The target is DNA phosphorothioation-associated protein 4 from Gammaproteobacteria.

Target sequence: MSDVQADSVNWRTIGVKRERNHDALIARLSADNKSIFQYLKDLMVFAAMVGYSRGERREVEGDTVEIILETYATDEKDGFIYLLGLLEHRDGHILKDQNLRKCVEVFEGYCNAGLYIIEGWLDDNPGDPSGIETLLHNIYSEMIENESSDETSNEEIEIEV

Starting binder sequence: QSIIEALVLYQLSALDDNDIRKVEKALGISLRDAVRKRLGRRRDEDEDEDEDEDEDEEDEDGISSRRSESILRKILRIIGALAQ

Predicted starting complex, target first:
């Protein structure tokens, strides 16, 4: 009761969940330290930014597995989790340890959406078994689109991205 | 390492000036000033490093712990990379 809502939350062990149905994608892009994504957290962060860039969130459902937040903190990648949480909640209090699960939930949703988007990219290009050319193509295409949106005179940034 | 470079650039490009303003409002600060103050470890802190004690009292009006300061620093690093 009181001890779960106080500052007794151990932020290090907060789980960052993903759906197990992405295991094939993970095995393809992040199997080991020679993969495109040397660590799984790198793939998760990339996926979250793909989801965010498209404005797509998708609730994590079904059979899940998690990586604890401390794993992201090891090389400061948890900063993306906090940043996305701030962008969603618009309130600095979300960064307090007792609220960090809410930041993690935002990240999980963007990450899940991004994982589905990346799977779509790869499914549309089956002639690229490593996925490198597919990722490069889609990354540069979206970066060009993002830059064009930033330079338009309209202030509705989200609409064009 | 073309793919790695593209991944980094993409992650930064997904955030725009409007996102930066949203973060500034949520934190009640100017991010450029905060980045310079928190990440400016050049030679500036040898002159006035003693005006803010790093273990001052637990203030109630803001981010009060080392934990909160660590989180802010990580956010500022991402935003600082965008400013380059």
């Amino acid at each position: 009761m009181s001890d779960v809502q106080a500052d007794s939350v151990n932020w290090r062990t907060i789980g960052v969940k993903r759906e197990r149905n992405h295991d094939a994608l993970i095995a393809r892009l992040s199997a080991d330290n020679k993969s495109i994504f040397q660590y799984l957290k790198d793939l998760m962060v990339f996926a979250a930014m793909v989801g965010y860039s498209r404005g797509e969130r998708r609730e994590v459902e079904g059979d899940t597995v998690e990586i604890i937040l401390e794993t992201y903190a090891t090389d400061e990648k948890d900063g993306f989790i906090y940043l996305l949480g701030l962008l969603e909640h618009r309130d600095g209090h979300i960064l307090k340890d007792q609220n960090l699960r809410k930041c993690v939930e935002v990240f999980e949703g963007y990450c899940n959406a991004g994982l589905y988007i990346i799977e779509g990219w790869l499914d549309d290009n089956p002639g690229d078994p490593s996925g490198i050319e597919t990722l490069l193509h889609n990354i540069y295409s979206e970066m060009i689109e993002n830059e064009s949106s930033d330079e338009t005179s309209n202030e509705e940034i989200e609409i064009e991205v | 390492q073309s793919i790695i470079e593209a991944l980094v650039l993409y992650q930064l490009s997904a955030l725009d000036d409007n996102d930066i303003r949203k973060v500034e409002k949520a934190l009640g600060i100017s991010l450029r000033d905060a980045v310079r103050k928190r990440l400016g470890r050049r030679r500036d802190e040898d002159e006035d490093e003693d005006e803010d004690e790093d273990e001052d009292e637990e203030d109630e009006d803001g981010i009060s712990s080392r934990r909160s300061e660590s989180i802010l620093r990580k956010i500022l690093r991402i935003i600082g990379a965008l400013a380059q």

All structures and binding effects described here are computed predictions, not experimental results.

## Mutant 1

Q: What does S2N + I75V do to the starting binder, our first parent sequence?

A: It is predicted to weaken binding, so both mutations are dropped. In helix 1, N2 loses the serine's faint contact with target L136. In helix 5, V75 keeps target Y82 and adds L86. Either mutation could be responsible.

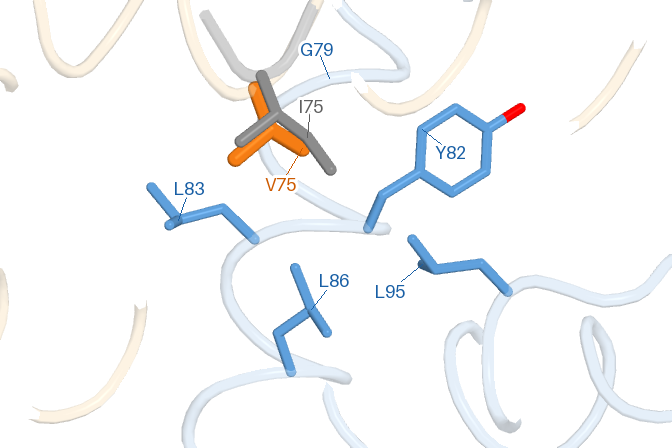
I75V near target Y82 and L86, with the old side chain gray, the new one orange and target residues blue. In every panel, a dashed line is a polar contact in that particular model; the description keeps to bonds found in a majority of the models.

## Mutant 2

Q: How does I78E, in binder helix 5, fare?

A: Predicted binding is greatly reduced, and the parent sequence stays. I78 rests against target G79, F80 and L83, whereas the mutant cannot be placed reliably at all. A charged carboxylate probably suits this nonpolar patch poorly.

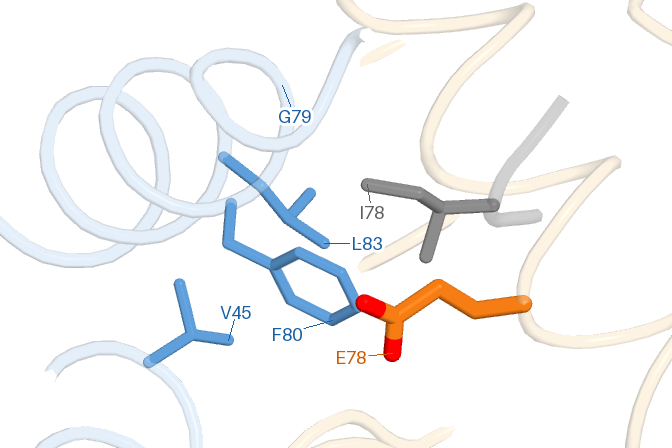
I78E laid onto the earlier pose, beside target V45, G79, F80 and L83.

## Mutant 3

Q: What happens with L7I in binder helix 1?

A: It is predicted to improve binding and joins the parent sequence. I7 keeps the leucine's contacts with target F37 and F46 but gives up I139, which binder A6 now touches. Branching closer to the backbone may let the helix settle better against this hydrophobic surface.

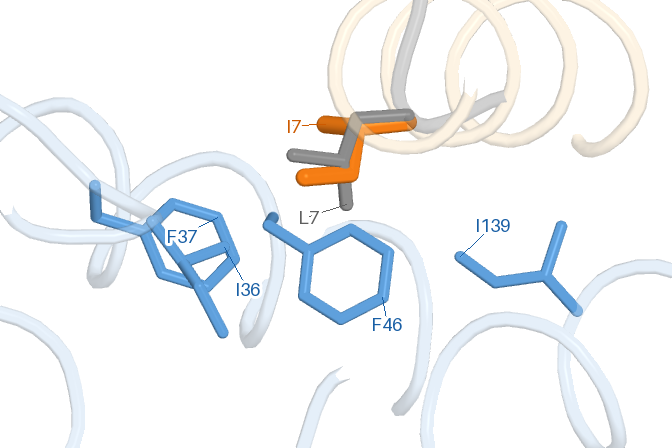
L7I among target I36, F37, F46 and I139.

## Mutant 4

Q: Further along helix 1, what is the effect of Y10F + Q11S + S13R?

A: The mutant scores above the parent sequence and replaces it. F10 loses the tyrosine's hydrogen bond to target E142, but stays against F46, V50, I139, E142 and M143 and adds M49. The smaller S11 lets go of target F46 while keeping M49 and F80. R13 retains target M143 and forms a salt bridge with E147.

The hydroxyl at binder position 10 seems dispensable in this mostly nonpolar pocket, though no single mutation can take the credit.

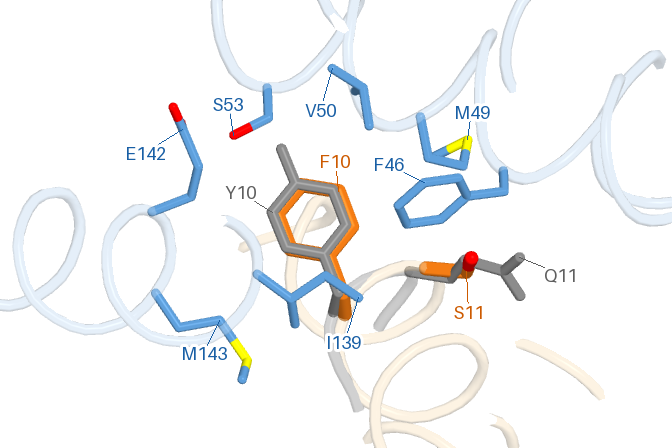
Y10F and Q11S with target F46, M49, V50, S53, I139, E142 and M143.

## Mutant 5

Q: How does A26F + R67L + R77N compare?

A: The predicted effect is negative, and none is kept. In helix 2, F26 trades target D91 for L86, retaining R90 and a backbone hydrogen bond to G92. In helix 5, L67 touches target L95 but loses the arginine's contact with W11 and salt bridge to D97. N77 reduces the salt bridge with target E76 to a hydrogen bond. The lost charge pairs may outweigh new hydrophobic contacts, although the bulky F26 could also contribute.

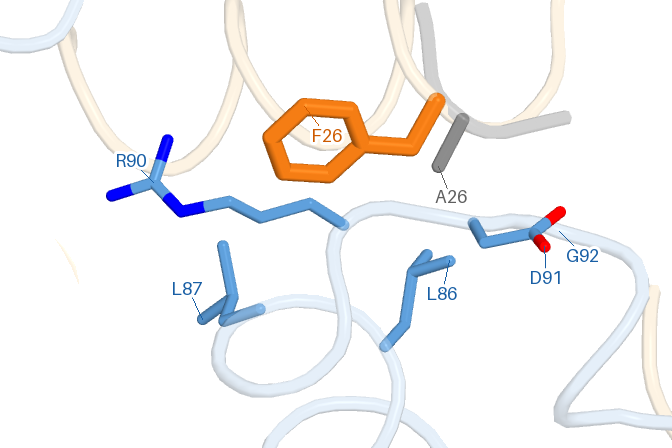
A26F beside target L86, L87, R90, D91 and G92.

## Mutant 6

Q: What does I78V do on its own?

A: It is predicted to impair binding, so the binder keeps I78. Valine still reaches target G79, F80 and L83, but with one carbon fewer it probably fills the space less well. Together with I78E, this suggests that both size and hydrophobicity matter here.

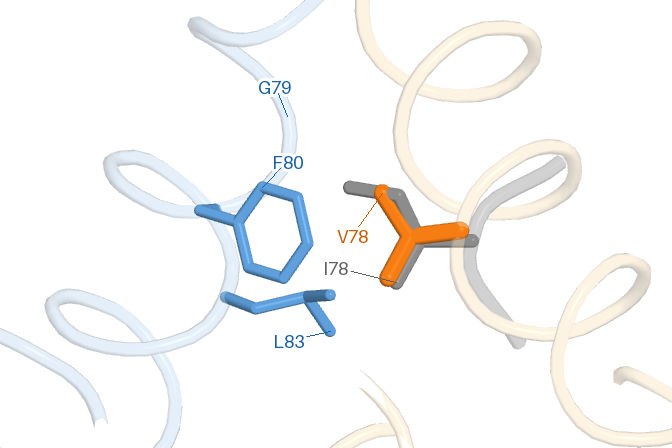
I78V against target G79, F80 and L83.

## Mutant 7

Q: And I63V, in the binder loop before helix 5?

A: Predicted binding is essentially unchanged, and the parent sequence stands. The shorter V63 loses the isoleucine's contact with target K96, which apparently contributes little.

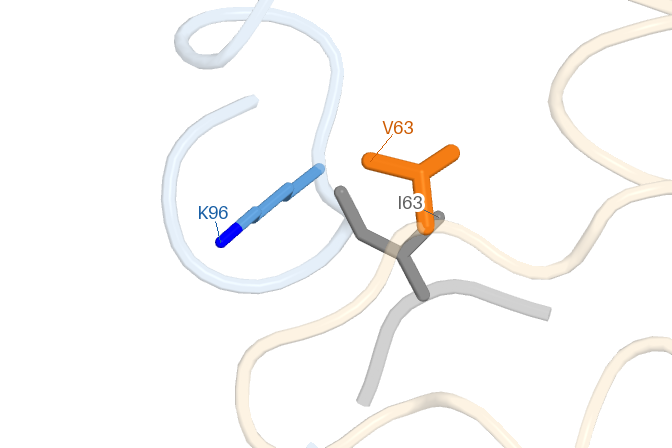
I63V near target K96.

## Mutant 8

Q: What follows from L27A in binder helix 2?

A: The mutant scores far below the parent sequence and is discarded. A27 still touches target L86, while binder S11 loses target F80. A methyl group buries much less surface than leucine, so the mutation may leave a gap at the interface or within the binder.

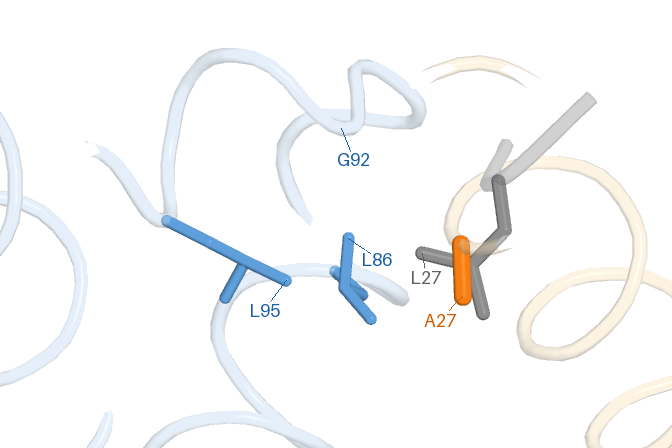
L27A with target L86, G92 and L95.

## Mutant 9

Q: What about A26D, one position earlier?

A: It is predicted to weaken binding, and A26 stays. D26 gains a salt bridge with target R90 and contact with L86, but loses D91 and the backbone hydrogen bond to G92. Both replacements tried here lose target D91, hinting that a small side chain fits best against this loop.

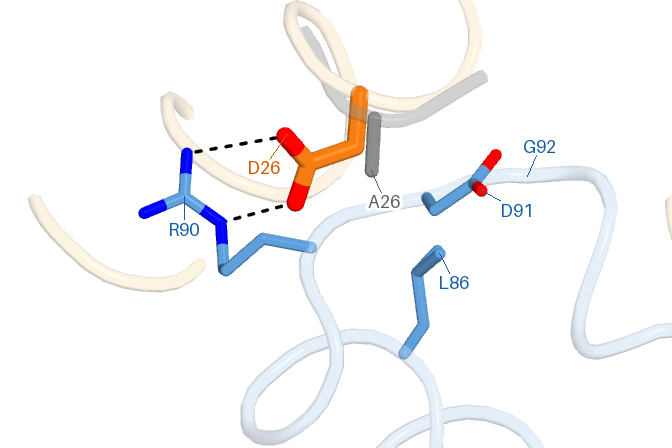
A26D beside target L86, R90, D91 and G92.

## Mutant 10

Q: What does V35I + L39F do in binder helix 3?

A: Predicted binding is improved, and both mutations enter the parent sequence. Neither position consistently touches the target before or after, and binder I63 loses target K96, so contacts do not explain the gain. The larger side chains might pack the binder's own helices better.

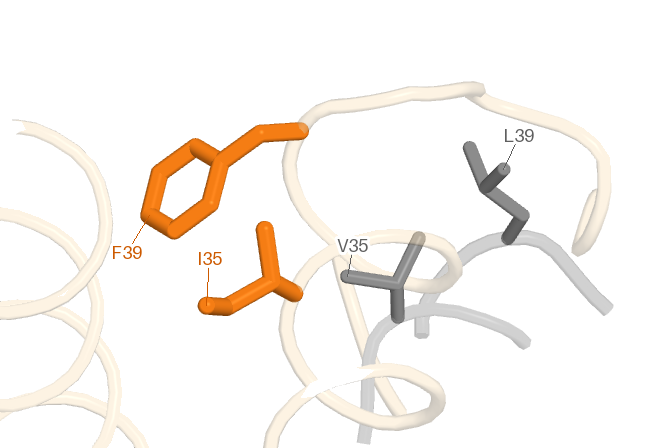
V35I and L39F, with the old binder laid onto the new pose and no target residue close enough to draw.

## Mutant 11

Q: How does E24D + R42G + I78V perform?

A: The predicted effect is strongly negative, so the parent sequence remains. Binder positions 24, in helix 2, and 42, in a loop, have no lasting target contacts in either form. V78 still meets target G79, F80 and L83. I78V was unfavorable alone, but the contacts do not explain this larger drop.

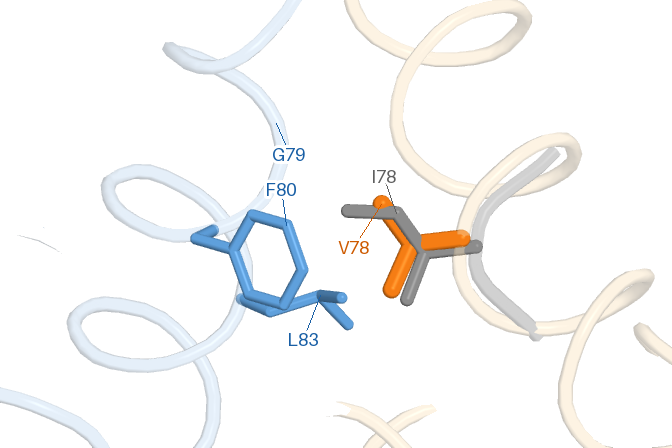
I78V with target G79, F80 and L83.

## Mutant 12

Q: What is the effect of V8E + A14P + I78V?

A: It is predicted to impair binding severely and is set aside. Position 8 has no persistent target contact either way, and P14 touches target M49 as alanine did. V78 loses target L83, while binder A6 and S11 lose target Y140 and M49, respectively. Binder R67 gains a hydrogen bond to target Y82. Proline may distort the end of helix 1, adding to the cost of I78V.

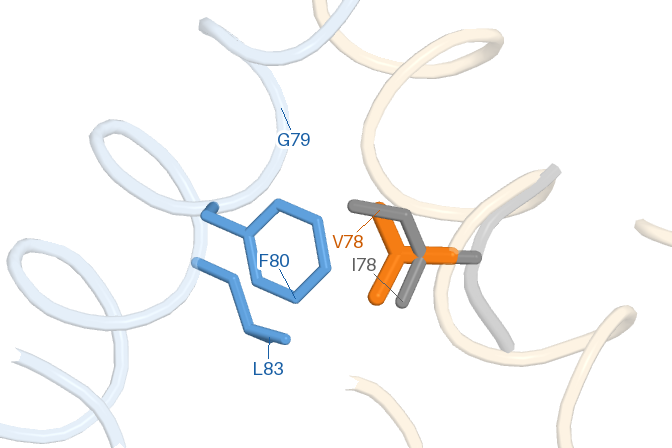
I78V near target G79, F80 and L83.

## Mutant 13

Q: Within helix 5, what does S70R + I78V do?

A: Predicted binding falls sharply, and neither mutation is adopted. Like the serine, R70 finds no regular partner on the target, and V78 now loses hold of target G79, F80 and L83. Valine alone kept those contacts, so the combination may displace the helix.

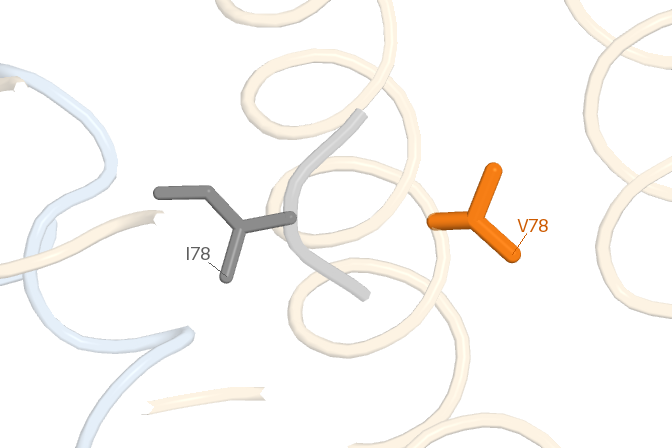
I78V, with the old binder laid onto the new pose and no target residue close enough to draw.

## Mutant 14

Q: How does the binder loop mutation G62V fare?

A: It scores about level with the parent sequence, which is retained. Neither residue makes a lasting target contact, and the loop seems to tolerate the added bulk.

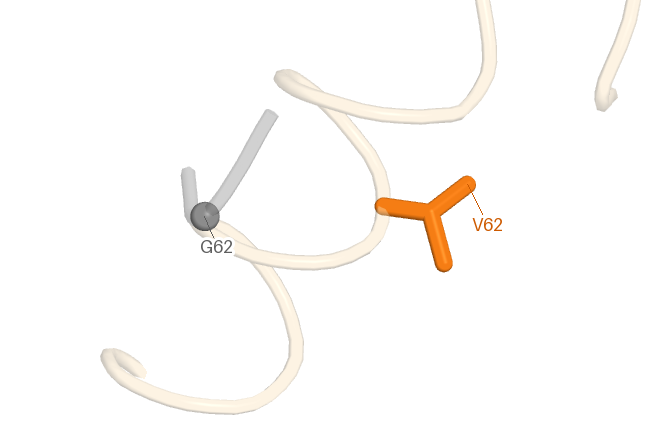
G62V, with the old binder laid onto the new pose and no target residue close enough to draw.

## Mutant 15

Q: What happens with L31V in binder helix 3?

A: Predicted binding barely moves, so L31 stays. Neither side chain steadily engages the target. Elsewhere, binder L15 picks up target L83, binder V23 and A26 gain target L86, and V23 loses L87. These small shifts may simply balance out.

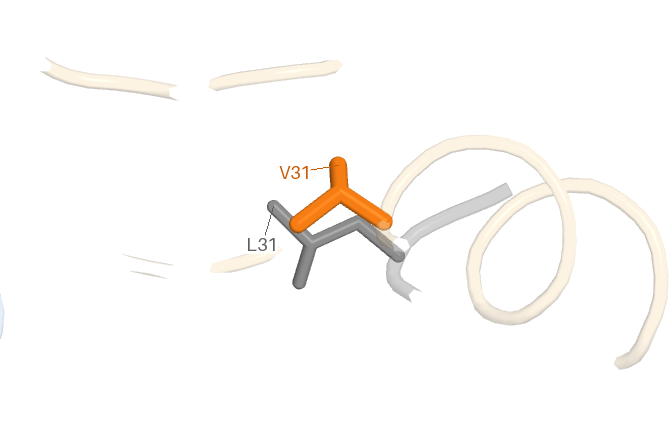
L31V, with no target residue close enough to draw.

## Mutant 16

Q: And L15I, in the loop after binder helix 1?

A: Predicted binding is about the same, and the mutation is not carried forward. I15 keeps target M49 and adds L83, but binder I75 and I78 lose L83. The contact appears to change hands without a net gain.

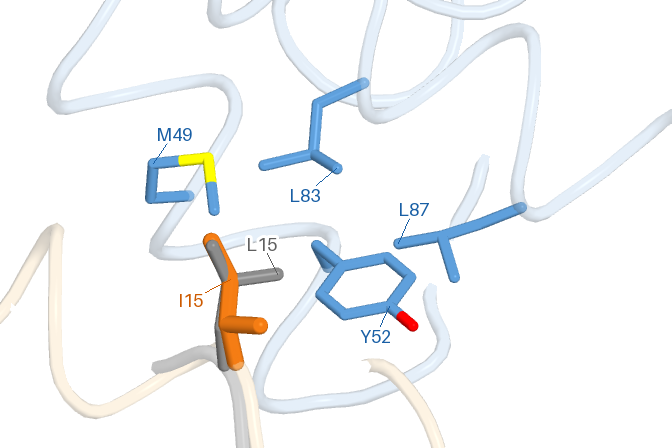
L15I among target M49, Y52, L83 and L87.

## Mutant 17

Q: What does F10K do in binder helix 1?

A: It scores far below the parent sequence, which keeps F10. The ring nestles among target F46, M49, V50, S53, I139, E142 and M143, while the lysine mutant has no dependable binding pose. Even with target E142 nearby, a charged, flexible chain seems a poor substitute for phenylalanine or tyrosine.

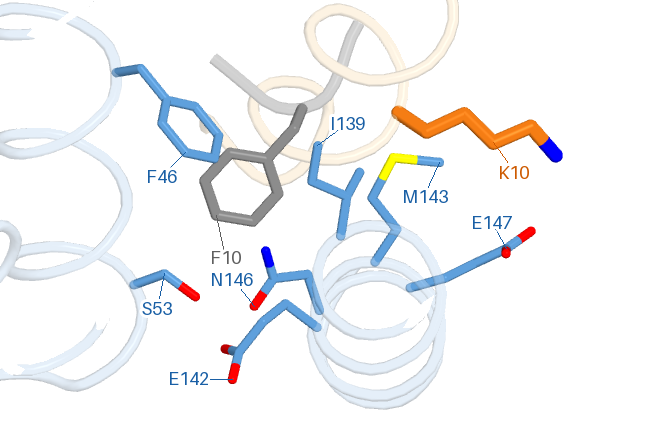
F10K laid onto the earlier pose, with target F46, S53, I139, E142, M143, N146 and E147.

## What the predictions favor

The best design is mutant 10, carrying L7I + Y10F + Q11S + S13R + V35I + L39F. It has a confidently modelled interface and is predicted to bind far better than the starting binder.

Final binder sequence: QSIIEAIVLFSLRALDDNDIRKVEKALGISLRDAIRKRFGRRRDEDEDEDEDEDEDEEDEDGISSRRSESILRKILRIIGALAQ

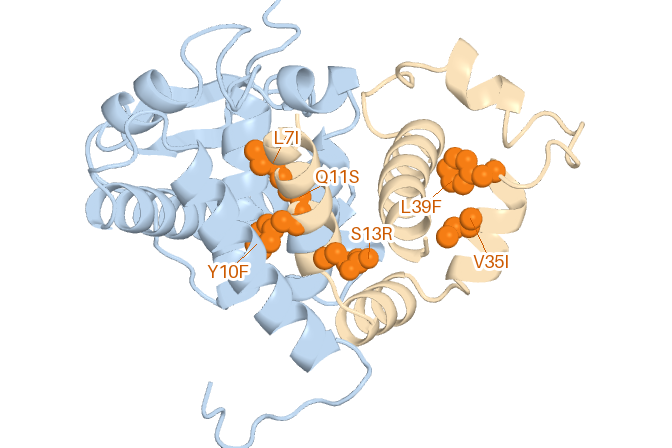
The final complex, with the target pale blue, the binder pale orange and side chains that differ from the start as orange spheres.

The predictions favor well-fitted hydrophobic side chains on binder helices 1, 2 and 5. Position 10 suits an aromatic ring in the pocket around target F46, M49, I139 and M143, and position 7 prefers isoleucine to leucine against target F37 and F46. Position 27 favors leucine over alanine at target L86, and position 78 favors isoleucine against target G79, F80 and L83. Alanine suits position 26, whose backbone bonds to target G92.

Polar contacts accompany this packing: binder D19 hydrogen-bonds to target Y52, and binder R67, K74 and R77 pair with target D97, D78 and E76. These look worth keeping, though none was tested alone. The R13 salt bridge is absent from the final model. Away from the target, I35 and F39 are favored as a pair, while loop positions 62 and 63 tolerate valine.

The changes to avoid, by these predictions, are a charge at binder position 10 or 78, a smaller side chain at 27 or 78, and aspartate at 26.